Scientist: The target is a DNA-binding protein from Clostridia, and the binder is a nanobody, each numbered straight along its own chain.
Target: MNYMKTGNTYILRIDRGEDIVKAVNDFCRLENITLGSLSGLGAVDSAKLGLYSIEKQEYIVNEFEGEYEITSLIGNITTKDSIPYIHMHMTISDITGAVMGGHLSEARVAVTCEIVIRTAEGTIEREPDPVIGINMMVFPESSL
Starting nanobody: EVQLVESGGGLVQAGGSLRLSCVASGIDVAFDTLAWYRQPPGNERDWVATIFSEYAIYADSVKGRFTVSRDNAKNTLYLQMNSLEPEDTATYYCWDEYDKIWGQGTLVTVSS

Structure prediction before any mutation:
Amino acid sequence: MNYMKTGNTYILRIDRGEDIVKAVNDFCRLENITLGSLSGLGAVDSAKLGLYSIEKQEYIVNEFEGEYEITSLIGNITTKDSIPYIHMHMTISDITGAVMGGHLSEARVAVTCEIVIRTAEGTIEREPDPVIGINMMVFPESSL
Amino acid sequence: EVQLVESGGGLVQAGGSLRLSCVASGIDVAFDTLAWYRQPPGNERDWVATIFSEYAIYADSVKGRFTVSRDNAKNTLYLQMNSLEPEDTATYYCWDEYDKIWGQGTLVTVSS
């Protein structure tokens, strides 16, 4: 992986054979990125994309192996237990142009993955929601 | 270098509970994908559970009975096993998905 920082923006290139989730998590930890957004595109040859079932209170994970374009990669960066917490969704397309997507759990870069991270000052902490069962953003006392 | 060391196995009665530990070094358990596998006597290793950075998934045979968690301060992955059955008898292994590293295993025996 290689990167450049300019102002509040990081430009990342994740290389063939690297995992997107691991690379972004390691990077946000290294650079202490605690609040921001990300977007990206590229190609993967393996992906695990999930959907949270409220009824079952679990993720249902679909596994994909083959040649895929990353047609969208979006996410945000917050904190949980005062460390970076990266939340990403991805859509991929196959050789026929069929599109599938979900919550990004794992994906291996096939060619390149190019990511832009935009940072902001401050923090938003996450906590497990006792009803929904996922880590939800918790906002400071309202400043409205 | 990455190392995984399992502990907490032992003999337990059916219906009992046990907590396994996997102490990691060379990785940060908070950011890695880790898993539990088990190998029943004379059988292949079966997947039990995987914990991603944000959530965990479970094999159907253990859903509602087993829970994966981690303690980031101790760099440790846990497997809480409740309502144990004789079919849960196996050597339990910790697995690092990114580094392709197994622990050495801990034996769990569930007696009727």
Every structure and every outcome discussed here is a model's prediction; none of it has been measured at the bench. The first round pairs two CDR1 mutations, Phe31 to Trp and Thr33 to Gly. Phe31 packs against the target's Asn25, Arg29 and Ile83, while Thr33 only grazes the target's Glu106. What happens?

Colleague: Computed binding goes down, so the starting design remains the incumbent. The model doesn't place the variant reliably, so no new contacts can be read and neither mutation can be singled out.

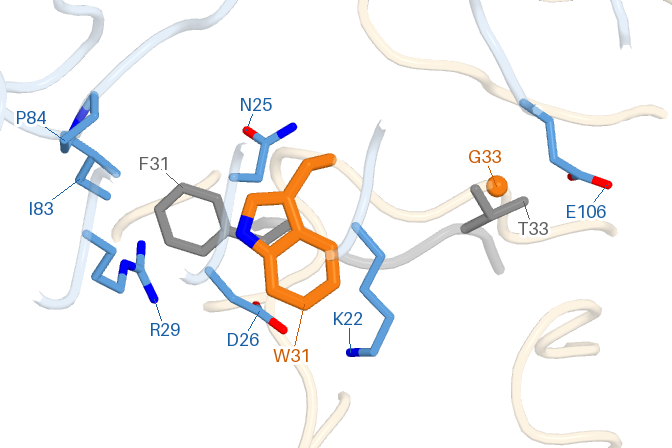
Phe31 to Trp and Thr33 to Gly, old side chains in gray and new ones in orange, with target residues in blue, including Asn25, Arg29, Ile83 and Glu106. The close-ups each come from a single predicted structure, whose polar contacts are dashed; only those that persist from model to model count as bonds in the text.

Scientist: Next, Phe31 to Tyr comes with Tyr55 to His in CDR2. Tyr55 lies on the target's Tyr59 and Val61 and hydrogen-bonds to its Ser105. How does the pair do?

Colleague: It is computed to be unfavorable, and the incumbent stays. The pose is again too uncertain to show new contacts. Histidine's smaller, more polar ring may cover Tyr59 and Val61 less well, but the Phe31 change could matter just as much.

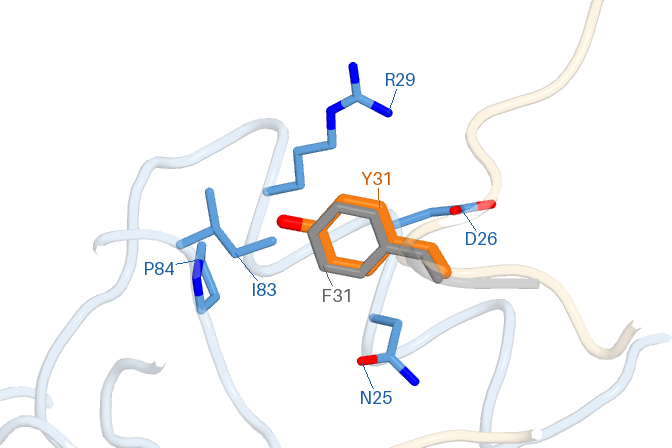
Phe31 to Tyr, laid onto the earlier design's pose, near target residues Asn25, Asp26, Arg29, Ile83 and Pro84.

Scientist: Now two CDR2 mutations: Phe52 to Thr and Tyr55 to Gln. Phe52 packs on the target's Lys48, Ser105 and Glu106, and Tyr55 has the contacts just described.

Colleague: The pair is expected to reduce affinity, so nothing carries forward. No dependable placement comes out for either new residue. Both mutations remove an aromatic ring, and that shared loss is a plausible cause.

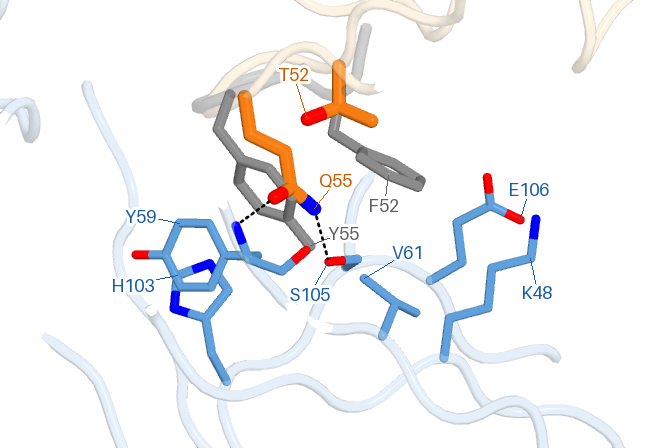
Phe52 to Thr and Tyr55 to Gln, near target residues Lys48, Tyr59, Val61, His103, Ser105 and Glu106.

Scientist: Staying in CDR2, Glu54 to Asp is joined by Tyr55 to Phe. Glu54 hydrogen-bonds to the target's Tyr85 and His103 and packs on Tyr85. Does the shorter acid, beside a ring without its hydroxyl, help?

Colleague: Computed binding goes up, and the double mutant becomes the incumbent. Asp54 keeps the His103 hydrogen bond and the packing on Tyr85. Phe55 gives up the hydrogen bond to Ser105 but packs on Tyr59, Val61, His103 and Ser105. A purely hydrophobic ring may suit that surface better, though the two mutations aren't separated.

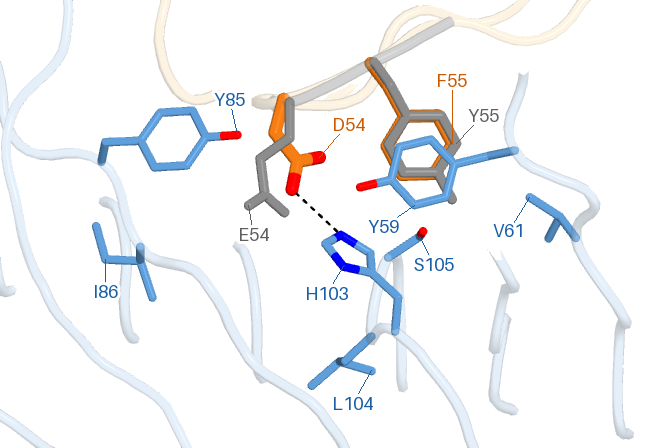
Glu54 to Asp and Tyr55 to Phe, near target residues Tyr59, Val61, Tyr85, His103 and Ser105.

Scientist: A single mutation follows: Ser53 to Leu, also in CDR2. In the incumbent, Ser53 hydrogen-bonds to the target's Asn25. What does a greasy side chain do there?

Colleague: It is computed to be unfavorable, and Ser53 stays. The new pose can't be trusted in detail, but leucine's side chain cannot make a hydrogen bond to Asn25, which may be part of the cost.

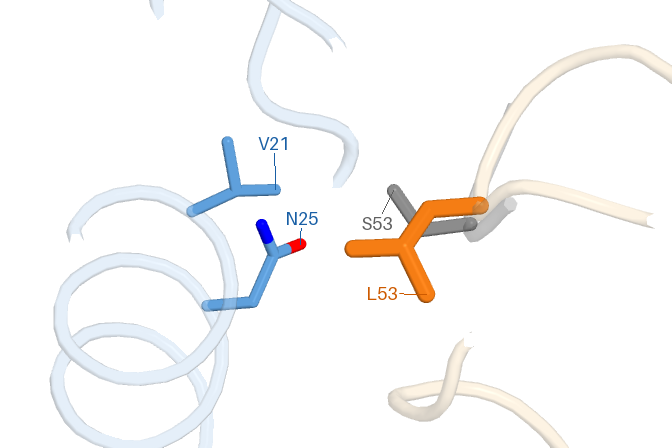
Ser53 to Leu, near target residues Val21 and Asn25.

Scientist: Back in CDR1, Asp32 to Tyr. Asp32 forms a salt bridge with the target's Lys22 but also sits near the target's Asp26, a like charge. Which effect weighs more?

Colleague: The mutation is expected to enhance affinity, and it joins the incumbent. Tyr32 packs on Lys22 in place of the salt bridge, and Phe31 now reaches Lys22 and Asp26 while leaving Ile83 and Pro84. Relief from the repulsion by Asp26 probably contributes.

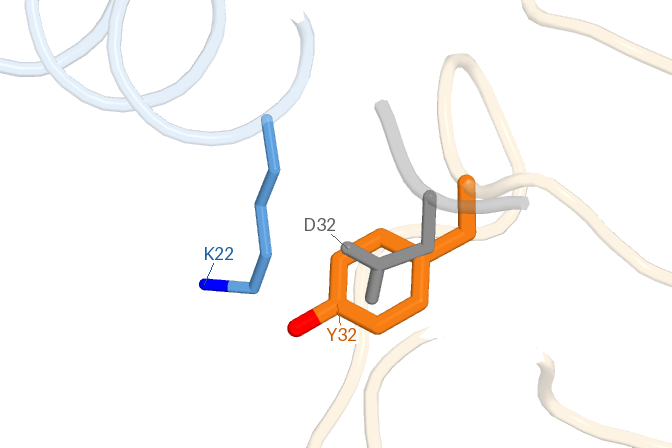
Asp32 to Tyr, near the target's Lys22.

Scientist: Then Tyr32 to Gln, together with Phe55 to Gly. That touches the ring on Lys22 and the one on Tyr59, Val61, His103 and Ser105.

Colleague: Computed binding goes down sharply, and the incumbent is unchanged. The model offers no reliable pose. Glycine has no side chain to cover that patch, a likely problem, although losing the Tyr32 ring could add to it.

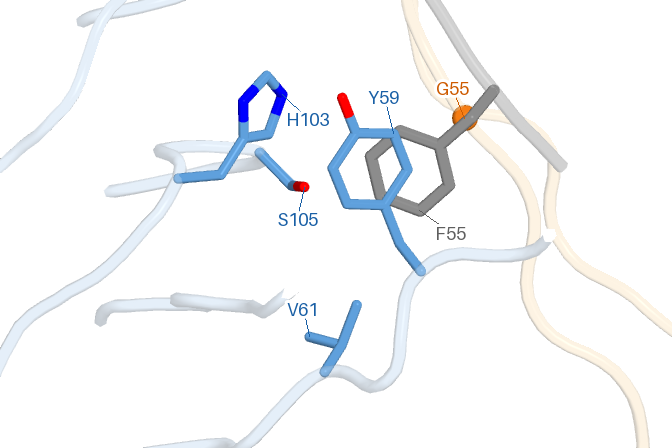
Phe55 to Gly, near target residues Tyr59, Val61, His103 and Ser105.

Scientist: This round combines Phe31 to His with Phe55 to Trp. Phe31 currently packs on the target's Lys22, Asn25, Asp26 and Arg29, and Phe55 is as before.

Colleague: The combination is computed to be favorable and takes over as the incumbent. His31 packs on Asn25 and hydrogen-bonds to Asp26, a narrower footprint than Phe31 had. Trp55 spreads over Tyr52, Tyr59, His103 and Ile134. Its larger aromatic surface may drive the gain, but the round doesn't isolate it.

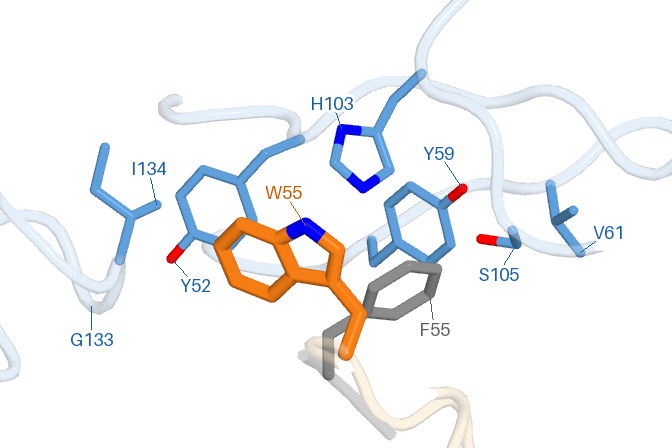
Phe55 to Trp, near target residues Tyr52, Tyr59, Val61, His103, Ser105 and Ile134.

Scientist: Ser53 to Leu gets another test, now beside Trp55. Here Ser53 only brushes the target's Val21. Does the new setting change the answer?

Colleague: No; the drop in computed binding is large, and Ser53 stays. Leu53 does pack on Tyr85, and Asp54 gains a hydrogen bond to the same residue. But His31 loses its hydrogen bond to Asp26, Tyr32 leaves Lys22 and Phe52 leaves Lys48. The bulkier side chain seems to disturb its neighbors.

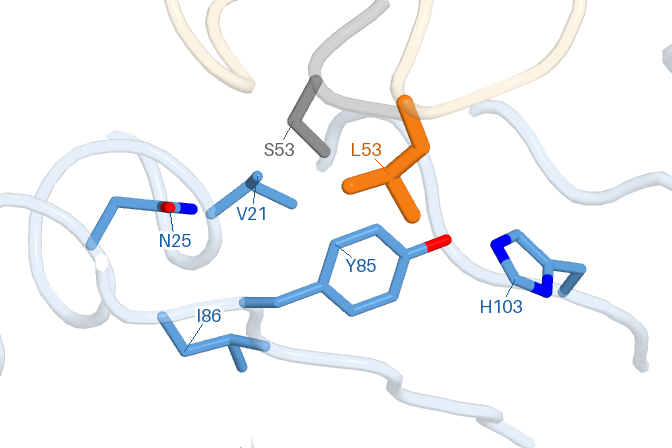
Ser53 to Leu beside Trp55, near target residues Val21, Asn25, Tyr85 and His103.

Scientist: Two more in CDR2: Asp54 to Gln and Ala56 to Met. Asp54 packs on the target's Tyr85 and His103 and hydrogen-bonds to His103; Ala56 scarcely meets Tyr59.

Colleague: Together they are expected to reduce affinity strongly, so both are dropped. Their new positions are unclear. Glutamine is longer and lacks the negative charge, which may spoil the contact with His103, but Met56 could share the blame.

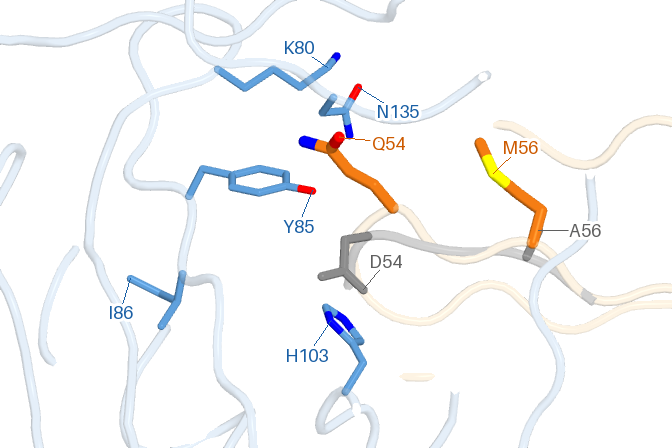
Asp54 to Gln and Ala56 to Met, laid onto the earlier design's pose, near target residues Tyr85, His103 and Asn135.

Scientist: Next, Asp28 to Thr in CDR1 with Tyr98 to Leu in CDR3. Asp28 makes a salt bridge with the target's Arg29, and Tyr98 packs on Asp19, Lys22 and Glu106.

Colleague: This pair is computed to be highly unfavorable, leaving the incumbent in place. Thr28 still packs on Arg29, but without the salt bridge, and Leu98 touches the same three residues as Tyr98. The lost charge pairing is a reasonable suspect, not an isolated cause.

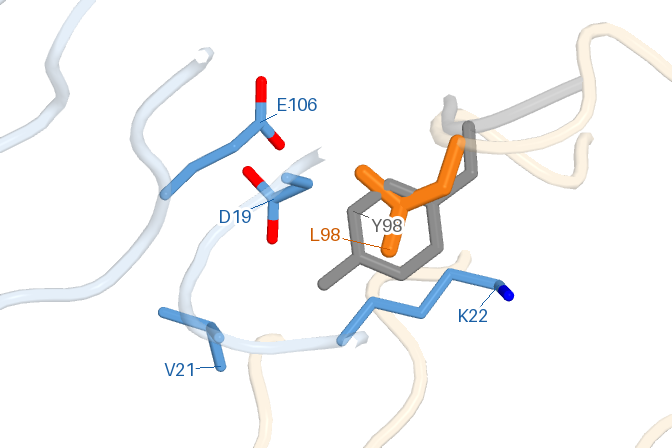
Tyr98 to Leu, near target residues Asp19, Val21, Lys22 and Glu106.

Scientist: Now a pair of lysines: Tyr32 to Lys in CDR1 and Glu97 to Lys in CDR3. Tyr32 packs on the target's Lys22. Glu97 has a salt bridge with Lys48 but a like charge nearby in Glu106.

Colleague: Computed binding falls far, and neither lysine is kept. The pose is unresolved, but both mutations bring positive charge toward target lysines, so repulsion is a likely factor.

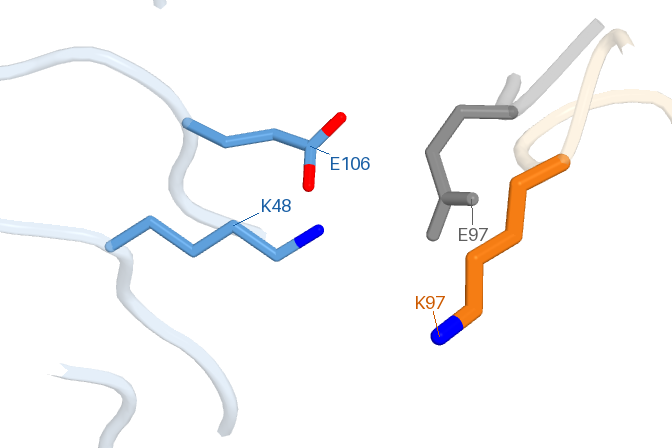
Glu97 to Lys, laid onto the earlier design's pose, near the target's Lys48 and Glu106.

Scientist: His31 to Asp is next, with Glu97 to Tyr. His31 packs on the target's Asn25 and hydrogen-bonds to Asp26; Glu97 still pairs with Lys48.

Colleague: A large loss of affinity is expected, so the incumbent holds. No firm contacts emerge. Asp31 would put a negative charge close to Asp26, a plausible penalty, while Tyr97 gives up the charge that pairs with Lys48.

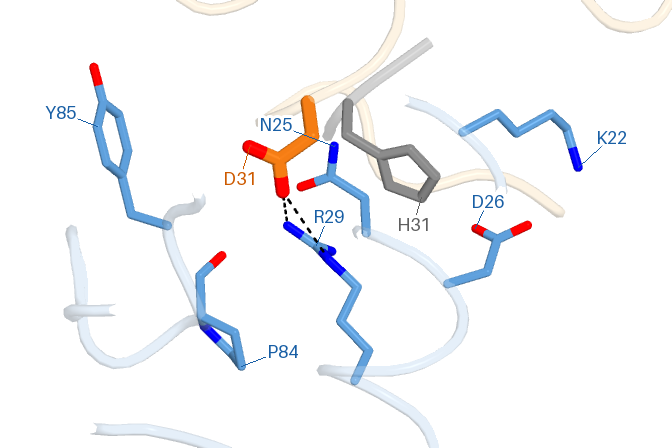
His31 to Asp, near target residues Lys22, Asn25, Asp26, Arg29 and Tyr85.

Scientist: What about Tyr32 to Thr with Phe52 to Glu? Tyr32 sits on Lys22, while Phe52 packs on the target's Lys48, Tyr59 and Ser105. An acid near Lys48 sounds reasonable.

Colleague: Even so, the pair is computed to be very unfavorable and goes no further. The model can't settle where the new side chains lie. Two aromatic rings disappear at once, and a possible attraction to Lys48 evidently doesn't make up for the combined change.

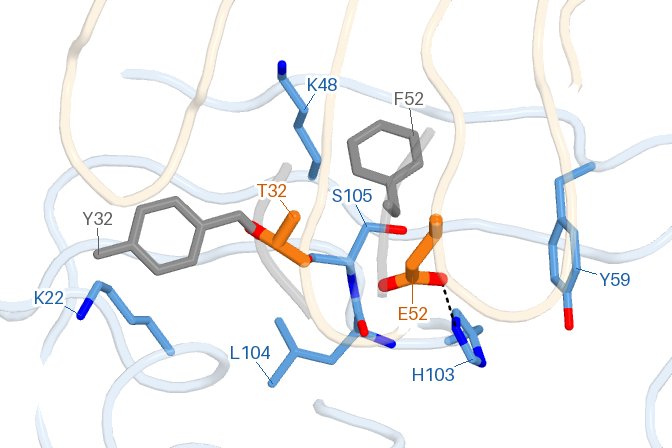
Tyr32 to Thr and Phe52 to Glu, near target residues Lys22, Lys48, Tyr59, His103 and Ser105.

Scientist: Ser53 comes up once more, this time to Pro, alone. The serine still has only a marginal contact with Val21.

Colleague: Computed binding goes down, though less drastically than with Leu53 in this same background. Pro53 packs on Val21, but Phe52 loses Tyr59, and Trp55 loses Tyr52 and Ile134. Proline's rigidity may shift the loop, so Ser53 stays.

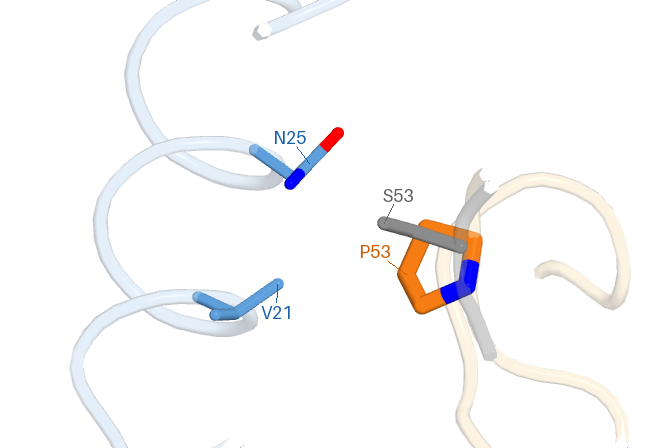
Ser53 to Pro, near the target's Val21 and Asn25.

Scientist: Then His31 to Trp, by itself. His31 has its packing on Asn25 and its hydrogen bond to Asp26 to lose.

Colleague: The swap is expected to enhance affinity, and Trp31 enters the incumbent. It packs on Lys22, Asn25, Asp26 and Arg29. The broader aromatic surface probably outweighs the lost hydrogen bond. Trp31 did appear in the unsuccessful first round, but with Gly33 and different neighbors.

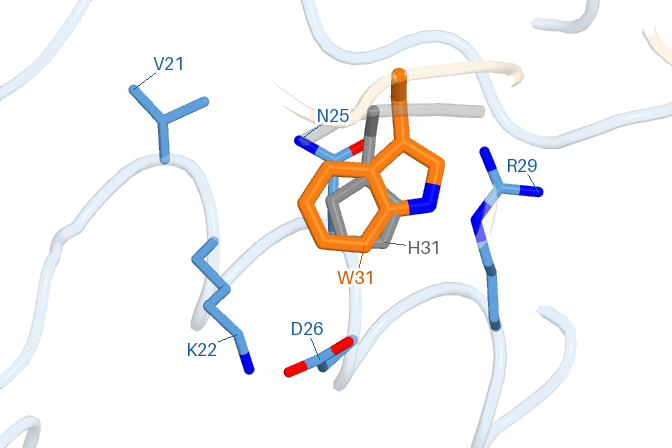
His31 to Trp, near target residues Val21, Lys22, Asn25, Asp26 and Arg29.

Scientist: And Ser53 to Leu with Asp54 to Glu? Ser53 now has no steady contact with the target, and Asp54 holds His103 and packs on Tyr85.

Colleague: Computed binding drops steeply, and the incumbent survives. Glu54 hydrogen-bonds to Tyr85 and to Asn135, including its backbone, and Leu53 packs on Tyr85. Yet Asp54's contacts with His103 are gone, as are Tyr32's with Lys22 and Phe52's with Lys48. The new contacts alone would not suggest so large a loss.

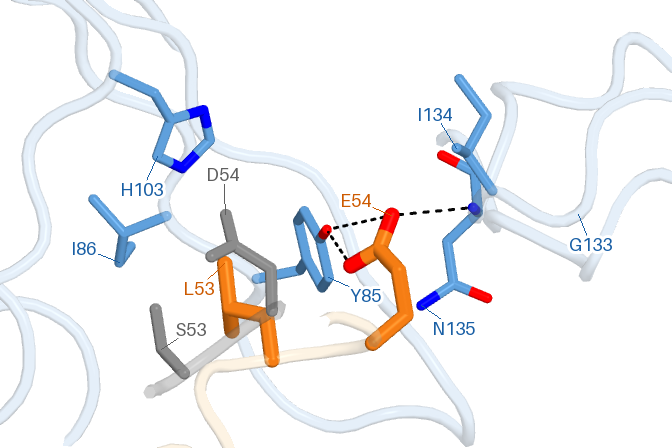
Ser53 to Leu and Asp54 to Glu, near target residues Tyr85, His103, Ile134 and Asn135.

Scientist: So which design ends up best?

Colleague: The one carrying Trp31, Tyr32, Asp54 and Trp55, with computed binding far above the start.
Final nanobody: EVQLVESGGGLVQAGGSLRLSCVASGIDVAWYTLAWYRQPPGNERDWVATIFSDWAIYADSVKGRFTVSRDNAKNTLYLQMNSLEPEDTATYYCWDEYDKIWGQGTLVTVSS

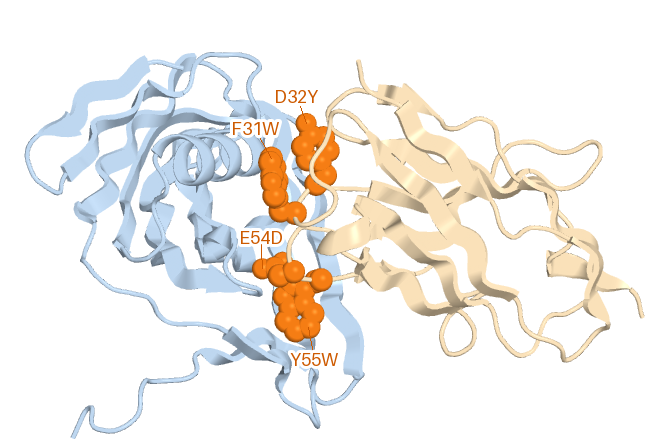
The whole final complex, with the target in pale blue, the binder in pale orange and the side chains that differ from the start as orange spheres.

Scientist: What does this target want from a binder, then?

Colleague: The predictions favor broad aromatic side chains in CDR1 and CDR2. Trp31 covers Lys22, Asn25, Asp26 and Arg29, and Tyr32 packs on Lys22. At 55, a large ring suits the patch around Tyr59 and His103: Phe and then Trp came in with favorable rounds, though always with a partner mutation. Phe52 also looks worth keeping, since both rounds that replaced it did worse, again with partners.

Charge needs matching. Asp28 pairs with the target's Arg29, and Lys63, never varied, pairs with its Glu58. Asp54 suits His103, and a longer Gln or Glu there fared badly, each time in company. Acids near Asp26 look risky: replacing Asp32 helped on its own. Glu97 is less clear, because it lies near both Lys48 and Glu106, but the two rounds that changed it lost ground.

The firmest warning concerns position 53, which has little room for change. Leu alone was unfavorable in two backgrounds, and Pro alone in one, so the small serine is the safer choice even where it hardly touches the target.